# Mutations at the interface between an antibody Fv and a bacterial RNA-binding protein

Target, a bacterial RNA-binding protein: MWESIGSLVPKSVQKAGISKSISDAMVCEEFDKIAAHILGAAASKCRAVYLKDHTLWVAVLSNSVSSELKMYEQDILKALVERFGENHVSSLRFMI

Starting Fv, numbered sequentially along each chain (H: heavy, L: light; target residues have no prefix): VH: QVQLVQSGAEVKKPGASVKVSCKASGYDFYYQIFHWVRQAPGQGLEWMGRIFVVAGITKYAPRLQDRVTMTRDTSTSTVYMELSSLRSEDTAVYYCARQQSFSPNYWGQGTTVTVSS VL: DVVMTQSPLSLPVTLGQPASISCKSSQSLVDSNGNTYLNWFQQRPGQSPRRLIYWASELASGVPDRFSGSGSGTDFTLKISRVEAEDVGVYYCMQRKQVPFTFGQGTRLEIK

Structure prediction before any mutation:
Amino acid sequence: MWESIGSLVPKSVQKAGISKSISDAMVCEEFDKIAAHILGAAASKCRAVYLKDHTLWVAVLSNSVSSELKMYEQDILKALVERFGENHVSSLRFMI
Amino acid sequence: QVQLVQSGAEVKKPGASVKVSCKASGYDFYYQIFHWVRQAPGQGLEWMGRIFVVAGITKYAPRLQDRVTMTRDTSTSTVYMELSSLRSEDTAVYYCARQQSFSPNYWGQGTTVTVSS
Amino acid sequence: DVVMTQSPLSLPVTLGQPASISCKSSQSLVDSNGNTYLNWFQQRPGQSPRRLIYWASELASGVPDRFSGSGSGTDFTLKISRVEAEDVGVYYCMQRKQVPFTFGQGTRLEIK
């Protein structure tokens, strides 16, 4: 039997600090999934880029996408904090 | 195709509660946003609130916030709207709608709730 | 609450002719970035609502291009360039700038 590689990221890797690059990528991916459902096709106009100093930086190419994401910013952040912990992600920033 | 299938019609007495379900087909239910909108007979549309399925975060119309509760069950891909302390003016068709691209876009078939008296 | 006022409330139109529906908000629907939080919905007889327009002027997917939206600030217009039989129904504007989201009272479009 085989398993999805993504589902096998262990808790010990996350705790060991080696997981920072992996966890940062997972935070970016989770943001992009959430944004895709809020924005539909317009999600092509934003992308989570990196996490620095507990801040997730999101590139945005459209004022309407920026405004929509800001409307849900608190909800998105709460969802990210619940999954990854506030010691990992604690704020969002949108770059145009 | 995304489909939203709502529970059947209900007849209730004043003071009772009603819980309407809205089952979504397809994957990615966890990341979706659902709105509830009602329409009294012969009248216009009234927004009741919304639920962001991720983390169960809700926002309600202030007129209803003391009586309305929106919940979800990710294992069954279902959102619920419960309205308590029913009055005759709560007689309406209740719609769930999934948000896509900035506003509600996919609507359920509606659930008629009749409050007798 | 933001009050949304539509006119006319009843709109008989000859098939093939243009139609225009007005919607006025009690407050500006424009945010500091210039985005306008107005939607238009169509409800055909016996059916659930259907989105036509979002961001005041953006046509929703699958909506014929004979529909268009315009306006900014507090004054908005939905236009149908040539009314077809399938356009019969009630049209609602909705603001999404602040909670609670609110609808206009509806404009009933009929073929005369």

Every structure and effect described here comes from computational prediction, and none is measured.

## The light chain beside Met71

L:p.Tyr37Leu, in CDR-L1, leaves predicted binding about the same and is not kept. The tyrosine rests against Met71, whereas leucine only grazes Met71 and Glu68. Nearby contacts rearrange, and gains such as a hydrogen bond from L:Trp55 to Glu68 may offset losses such as that from H:Ser101 to the Leu39 backbone.

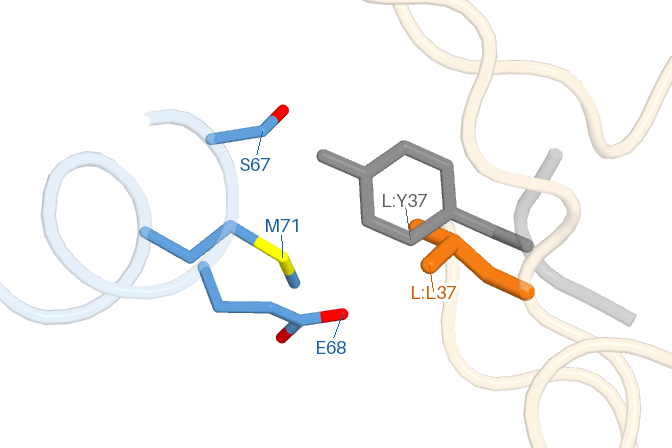
L:p.Tyr37Leu near Ser67, Glu68 and Met71, with the old side chain gray, the new one orange and target residues blue. In every panel, a dashed line is a polar contact in that particular model; a bond that most other predictions lack is treated as absent in the text.

## Aromatic positions and the Glu68 salt bridge

With H:p.Phe52Asn in CDR-H2 and L:p.Arg96His in CDR-L3, predicted binding is far weaker than for the starting design. H:Phe52 originally lies against Ile34, Ile38 and Asp75, while L:Arg96 forms a salt bridge with Glu68. The variant cannot be placed reliably, so lost nonpolar packing and charge pairing are only plausible causes.

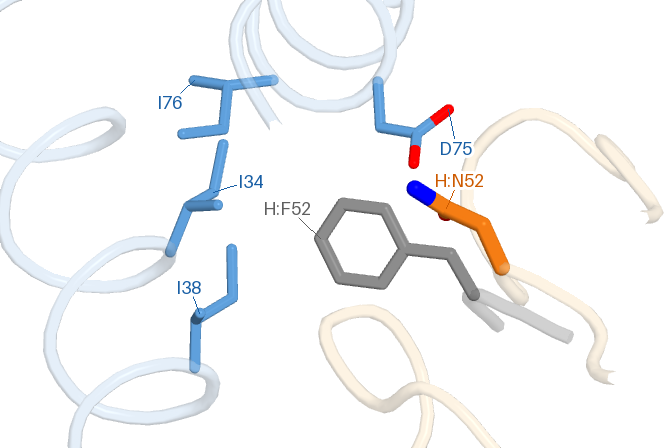
H:p.Phe52Asn beside Ile34, Ile38, Asp75 and Ile76.

Combining H:p.Tyr31Lys in CDR-H1 with H:p.Phe52Asn also comes out far behind in the prediction. H:Tyr31 hydrogen-bonds to Glu30 and lies along Glu30, Lys33, Ile34 and His37. Lysine could in principle pair with Glu30, but it lacks the ring's broad face. No dependable structure emerges, and the two mutations' effects cannot be separated.

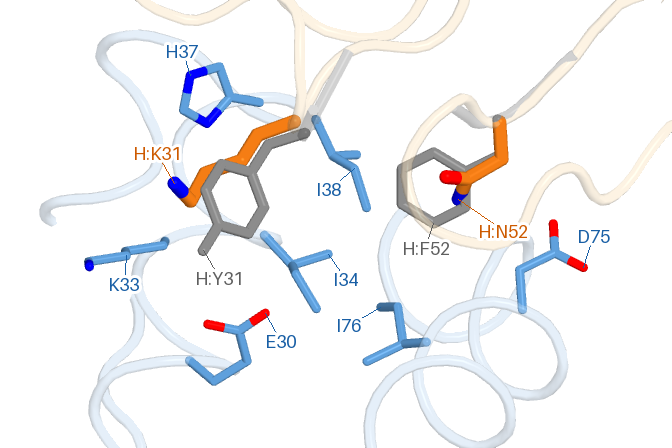
H:p.Tyr31Lys and H:p.Phe52Asn, overlaid on the earlier design's pose, near Glu30, Ile34, His37, Ile38 and Asp75.

H:p.Tyr31Asp together with H:p.Phe102His in CDR-H3 is expected to hurt greatly. Aspartate would bring a negative charge near Glu30, and histidine would put a more polar ring where H:Phe102 meets Leu39, Ala42 and Glu68. Both explanations are inferences, since the modelled complex is uncertain.

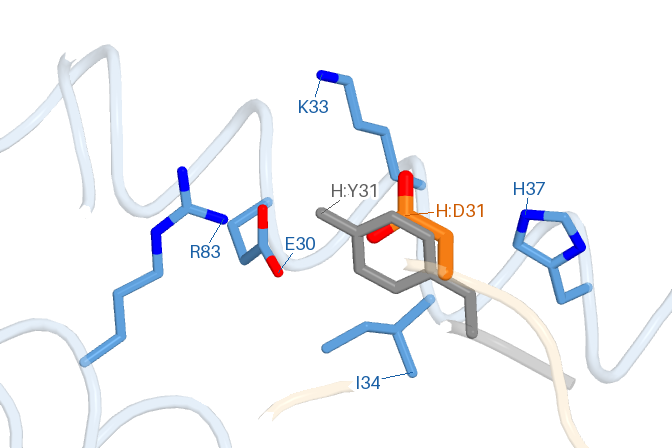
H:p.Tyr31Asp with Glu30, Lys33, Ile34 and His37.

H:p.Phe52Met with L:p.Tyr37Phe comes out ahead in the prediction and becomes the best design so far. Methionine keeps the contacts with Ile34 and Asp75 and trades Ile38 for Tyr72, while L:Phe37 retains Met71 and adds Ser67. Around them, H:Ile33 gains Ile38, H:Val54 gains Ile34 and H:Ile57 gains Ala79. A flexible nonpolar side chain may let the heavy-chain loops settle closer, though neither mutation can be credited alone.

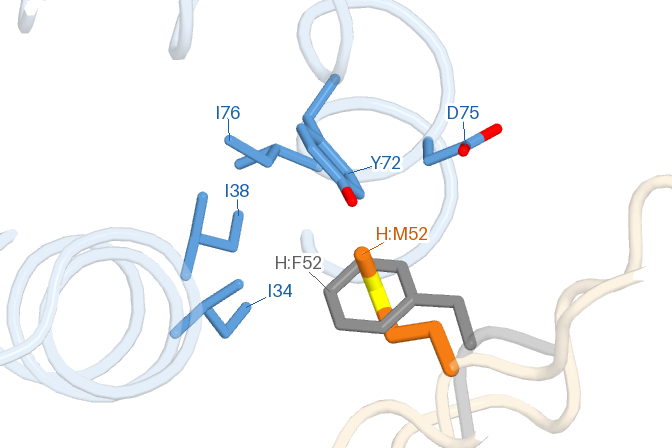
H:p.Phe52Met among Ile34, Ile38, Tyr72 and Asp75.

On this new background, H:p.Tyr31Phe plus L:p.Arg96Thr has a strongly negative predicted effect. The pair removes both the hydroxyl that bonds to Glu30 and the charge that pairs with Glu68. Either loss could matter, but the variant's placement is too uncertain to reveal its contacts.

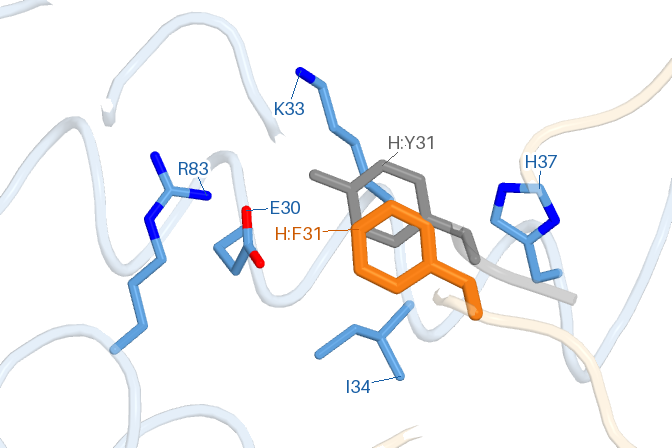
H:p.Tyr31Phe near Glu30, Lys33, Ile34 and His37.

Predicted binding is weaker with H:p.Phe102Leu and L:p.Phe37Ser. H:Leu102 still touches Glu68, but lacks the phenylalanine's packing against Leu39 and Ala42 and its backbone hydrogen bond with Ile38. L:Ser37 makes no lasting contact where the ring meets Ser67 and Met71. The smaller side chains probably leave this region underfilled.

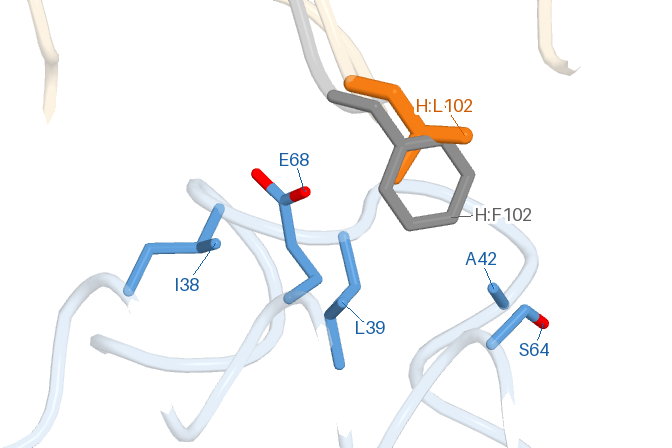
H:p.Phe102Leu beside Ile38, Leu39, Ala42 and Glu68.

The variant carrying L:p.Asn33Tyr in CDR-L1 and L:p.Arg96His falls far behind in the prediction. L:Tyr33 stays against Asn63 and hydrogen-bonds to Lys70 instead of Ser67. L:His96, shorter than arginine and mostly uncharged, only brushes Glu68 and Met71. The missing salt bridge is a likely cause, consistent with the other replacements of L:Arg96, although each comes with a second mutation.

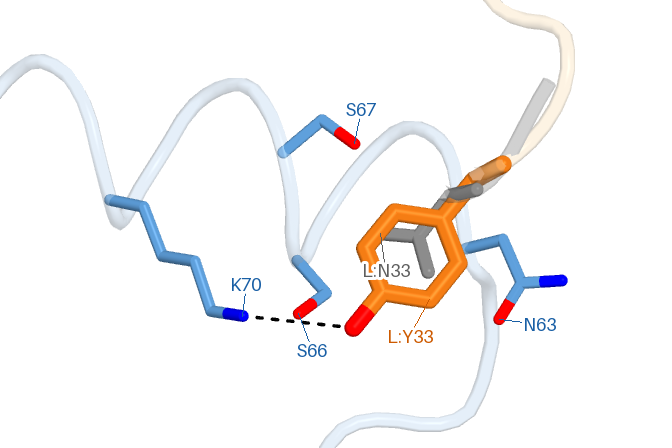
L:p.Asn33Tyr with Asn63, Ser66, Ser67 and Lys70.

## Heavy-chain loops along Glu30 to Ala42

H:p.Asp28Gly in CDR-H1, paired with H:p.Phe102Asn, is expected to hurt. The glycine backbone hydrogen-bonds to His37, which the aspartate only skims. H:Asn102, like leucine before it, keeps Glu68 but loses Ile38, Leu39 and Ala42. This shared pattern suggests that a large nonpolar ring helps seat CDR-H3.

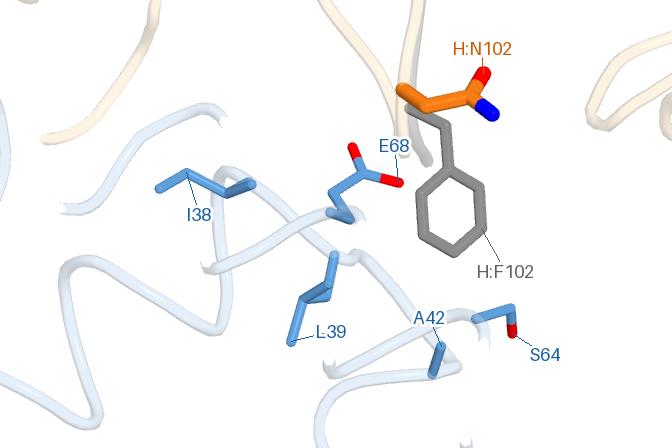
H:p.Phe102Asn near Ile38, Leu39, Ala42 and Glu68.

H:p.Tyr31Phe alone makes predicted binding far weaker. The ring still lies along Glu30, Lys33, Ile34 and His37, but the hydrogen bond to Glu30 is gone. Because only the hydroxyl is removed, that bond appears important, which also fits the poor predictions for every earlier replacement of H:Tyr31.

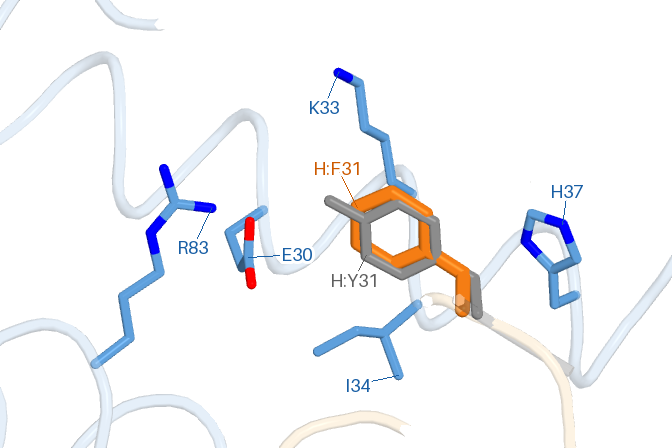
H:p.Tyr31Phe alongside Glu30, Lys33, Ile34, His37 and Arg83.

## The surfaces around Ser67 and Tyr72

L:p.Asn33Leu has essentially no predicted effect and is not carried forward. Leucine keeps the contact with Asn63 and adds Ser66, giving up the hydrogen bond to Ser67. That bond may be dispensable because other CDR-L1 residues also engage Ser67, or the new packing may compensate.

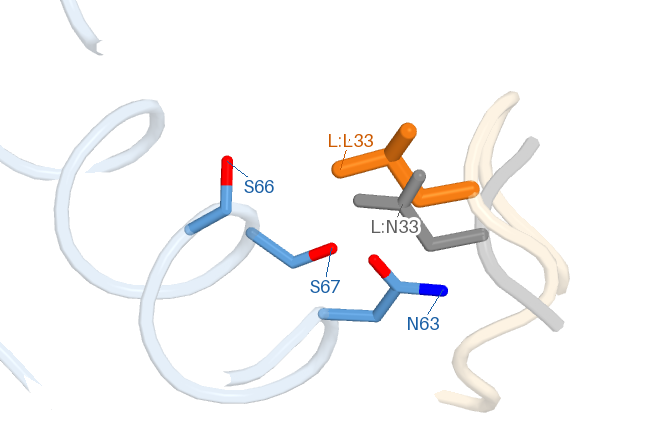
L:p.Asn33Leu beside Asn63, Ser66 and Ser67.

H:p.Tyr31Leu and H:p.Ile33Ala, both in CDR-H1, come out far behind the best design so far in the prediction. Leucine cannot supply the hydrogen bond to Glu30, and alanine removes much of the side chain that meets Ile38 and Tyr72. With no trustworthy model of this complex, the explanation rests on the old contacts alone.

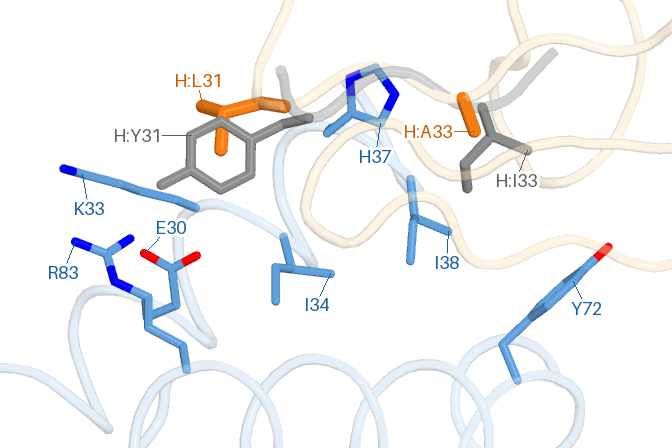
H:p.Tyr31Leu and H:p.Ile33Ala with Glu30, Ile34, His37, Ile38 and Tyr72.

For H:p.Arg50Ile in CDR-H2, the predicted effect is negative. Arginine lies against Tyr72, hydrogen-bonds to it and forms a salt bridge with Asp75, whereas isoleucine preserves only the packing. Elsewhere, H:Val54 loses Ile34 and L:Arg96 gains Met71. Nonpolar contact seems an inadequate substitute for the arginine's polar interactions.

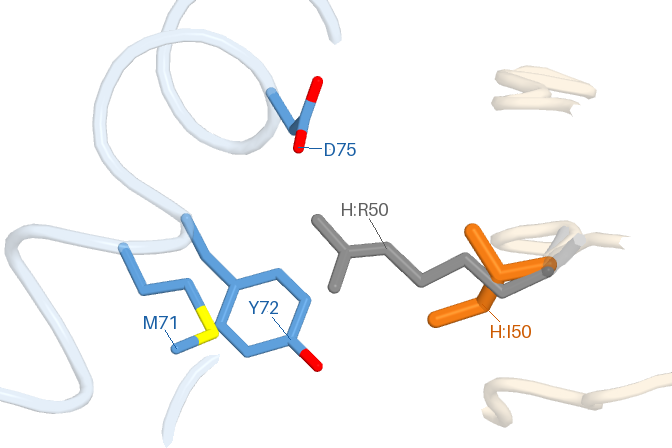
H:p.Arg50Ile near Met71, Tyr72 and Asp75.

With L:p.Asn35Ser in CDR-L1, predicted binding is stronger, and this variant becomes the best design so far. Serine keeps the hydrogen bond to Ser67 but drops the asparagine's bond to the Asn63 backbone and its packing against Ser64 and Ser67. Meanwhile, L:Trp55 in CDR-L2 gains packing and a hydrogen bond with Glu68, and H:Phe102 loses Ala42. The smaller residue may give the tryptophan better access to Glu68, since its own contacts do not explain the gain.

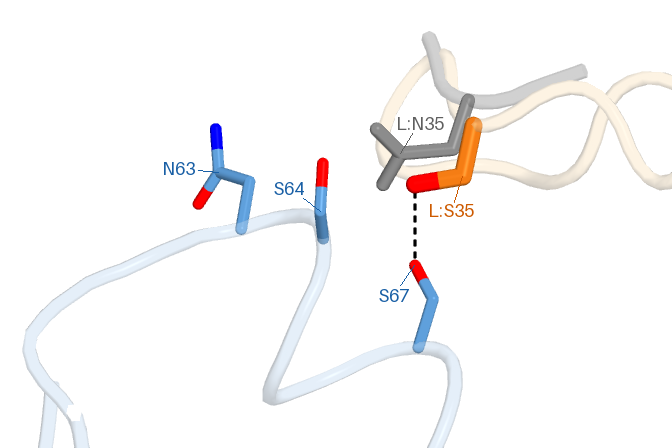
L:p.Asn35Ser with Asn63, Ser64 and Ser67.

Adding H:p.Tyr30Phe in CDR-H1 and H:p.Arg50Leu to that design is expected to hurt severely. H:Tyr30 only grazes Glu30, and phenylalanine remains similarly marginal, near Glu30 and Arg83. H:Leu50 loses the Asp75 salt bridge and the Tyr72 hydrogen bond, and scarcely reaches Tyr72 at all. Although H:Phe102 regains Ala42, H:Val54 loses Ile34 and Ala79, and H:Ala55 loses Glu82. CDR-H2 appears to loosen without its arginine, but a contribution from H:Phe30 cannot be excluded.

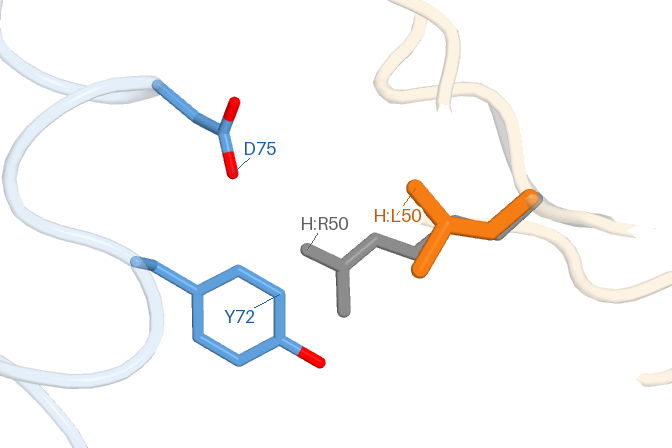
H:p.Arg50Leu beside Tyr72 and Asp75.

H:p.Gln32Ser in CDR-H1 with L:p.Asn33Leu comes out about level in the prediction, and neither is retained. H:Ser32, like the glutamine, has only a faint contact with His37. L:Leu33 rests against Ser66 in place of the asparagine's contacts with Asn63 and Ser67, again suggesting a tolerant position.

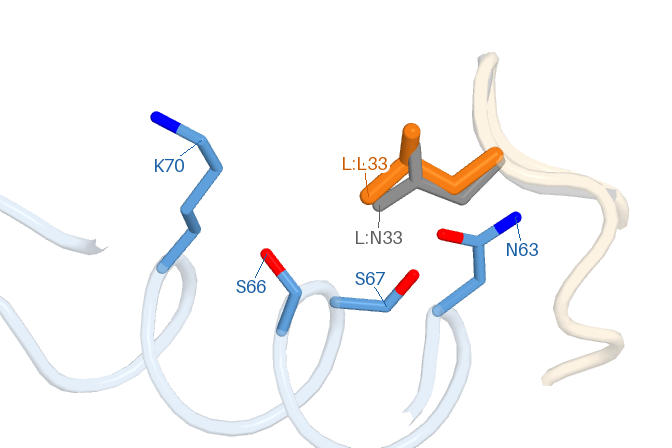
L:p.Asn33Leu near Asn63, Ser66, Ser67 and Lys70.

## The whole interface

The best design overall carries H:p.Phe52Met, L:p.Tyr37Phe and L:p.Asn35Ser, and its predicted binding is far stronger than that of the starting Fv.

Final sequence: VH: QVQLVQSGAEVKKPGASVKVSCKASGYDFYYQIFHWVRQAPGQGLEWMGRIMVVAGITKYAPRLQDRVTMTRDTSTSTVYMELSSLRSEDTAVYYCARQQSFSPNYWGQGTTVTVSS VL: DVVMTQSPLSLPVTLGQPASISCKSSQSLVDSNGSTFLNWFQQRPGQSPRRLIYWASELASGVPDRFSGSGSGTDFTLKISRVEAEDVGVYYCMQRKQVPFTFGQGTRLEIK

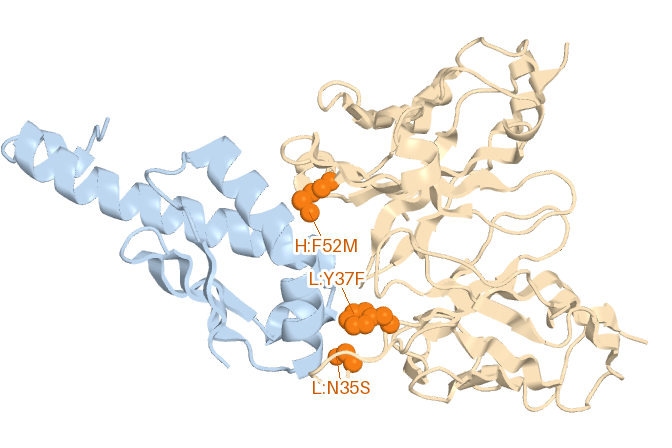
The final complex, with the target pale blue, the binder pale orange and side chains that differ from the start as orange spheres.

The predictions favor a binder that gives the target's acidic residues specific partners: H:Tyr31 with its hydroxyl for Glu30, H:Arg50 for Asp75 and neighboring Tyr72, and L:Arg96 for Glu68. Single mutations support the first two, while the case for L:Arg96 rests on paired mutations.

Around these anchors, they favor substantial nonpolar side chains: H:Phe102 against Leu39 and Glu68, H:Ile33 against Ile38, and the combination of H:Met52 by Tyr72 with L:Phe37 by Met71. These preferences also come from paired changes. In CDR-L1, a small hydrogen-bonding residue, L:Ser35, is preferred beside Ser67, while L:Asn33 can become leucine with little predicted change.

The changes to avoid, according to the predictions, are removing the H:Tyr31 hydroxyl, replacing either arginine with an uncharged residue, and probably putting small or polar side chains in place of H:Met52, H:Phe102 or L:Phe37.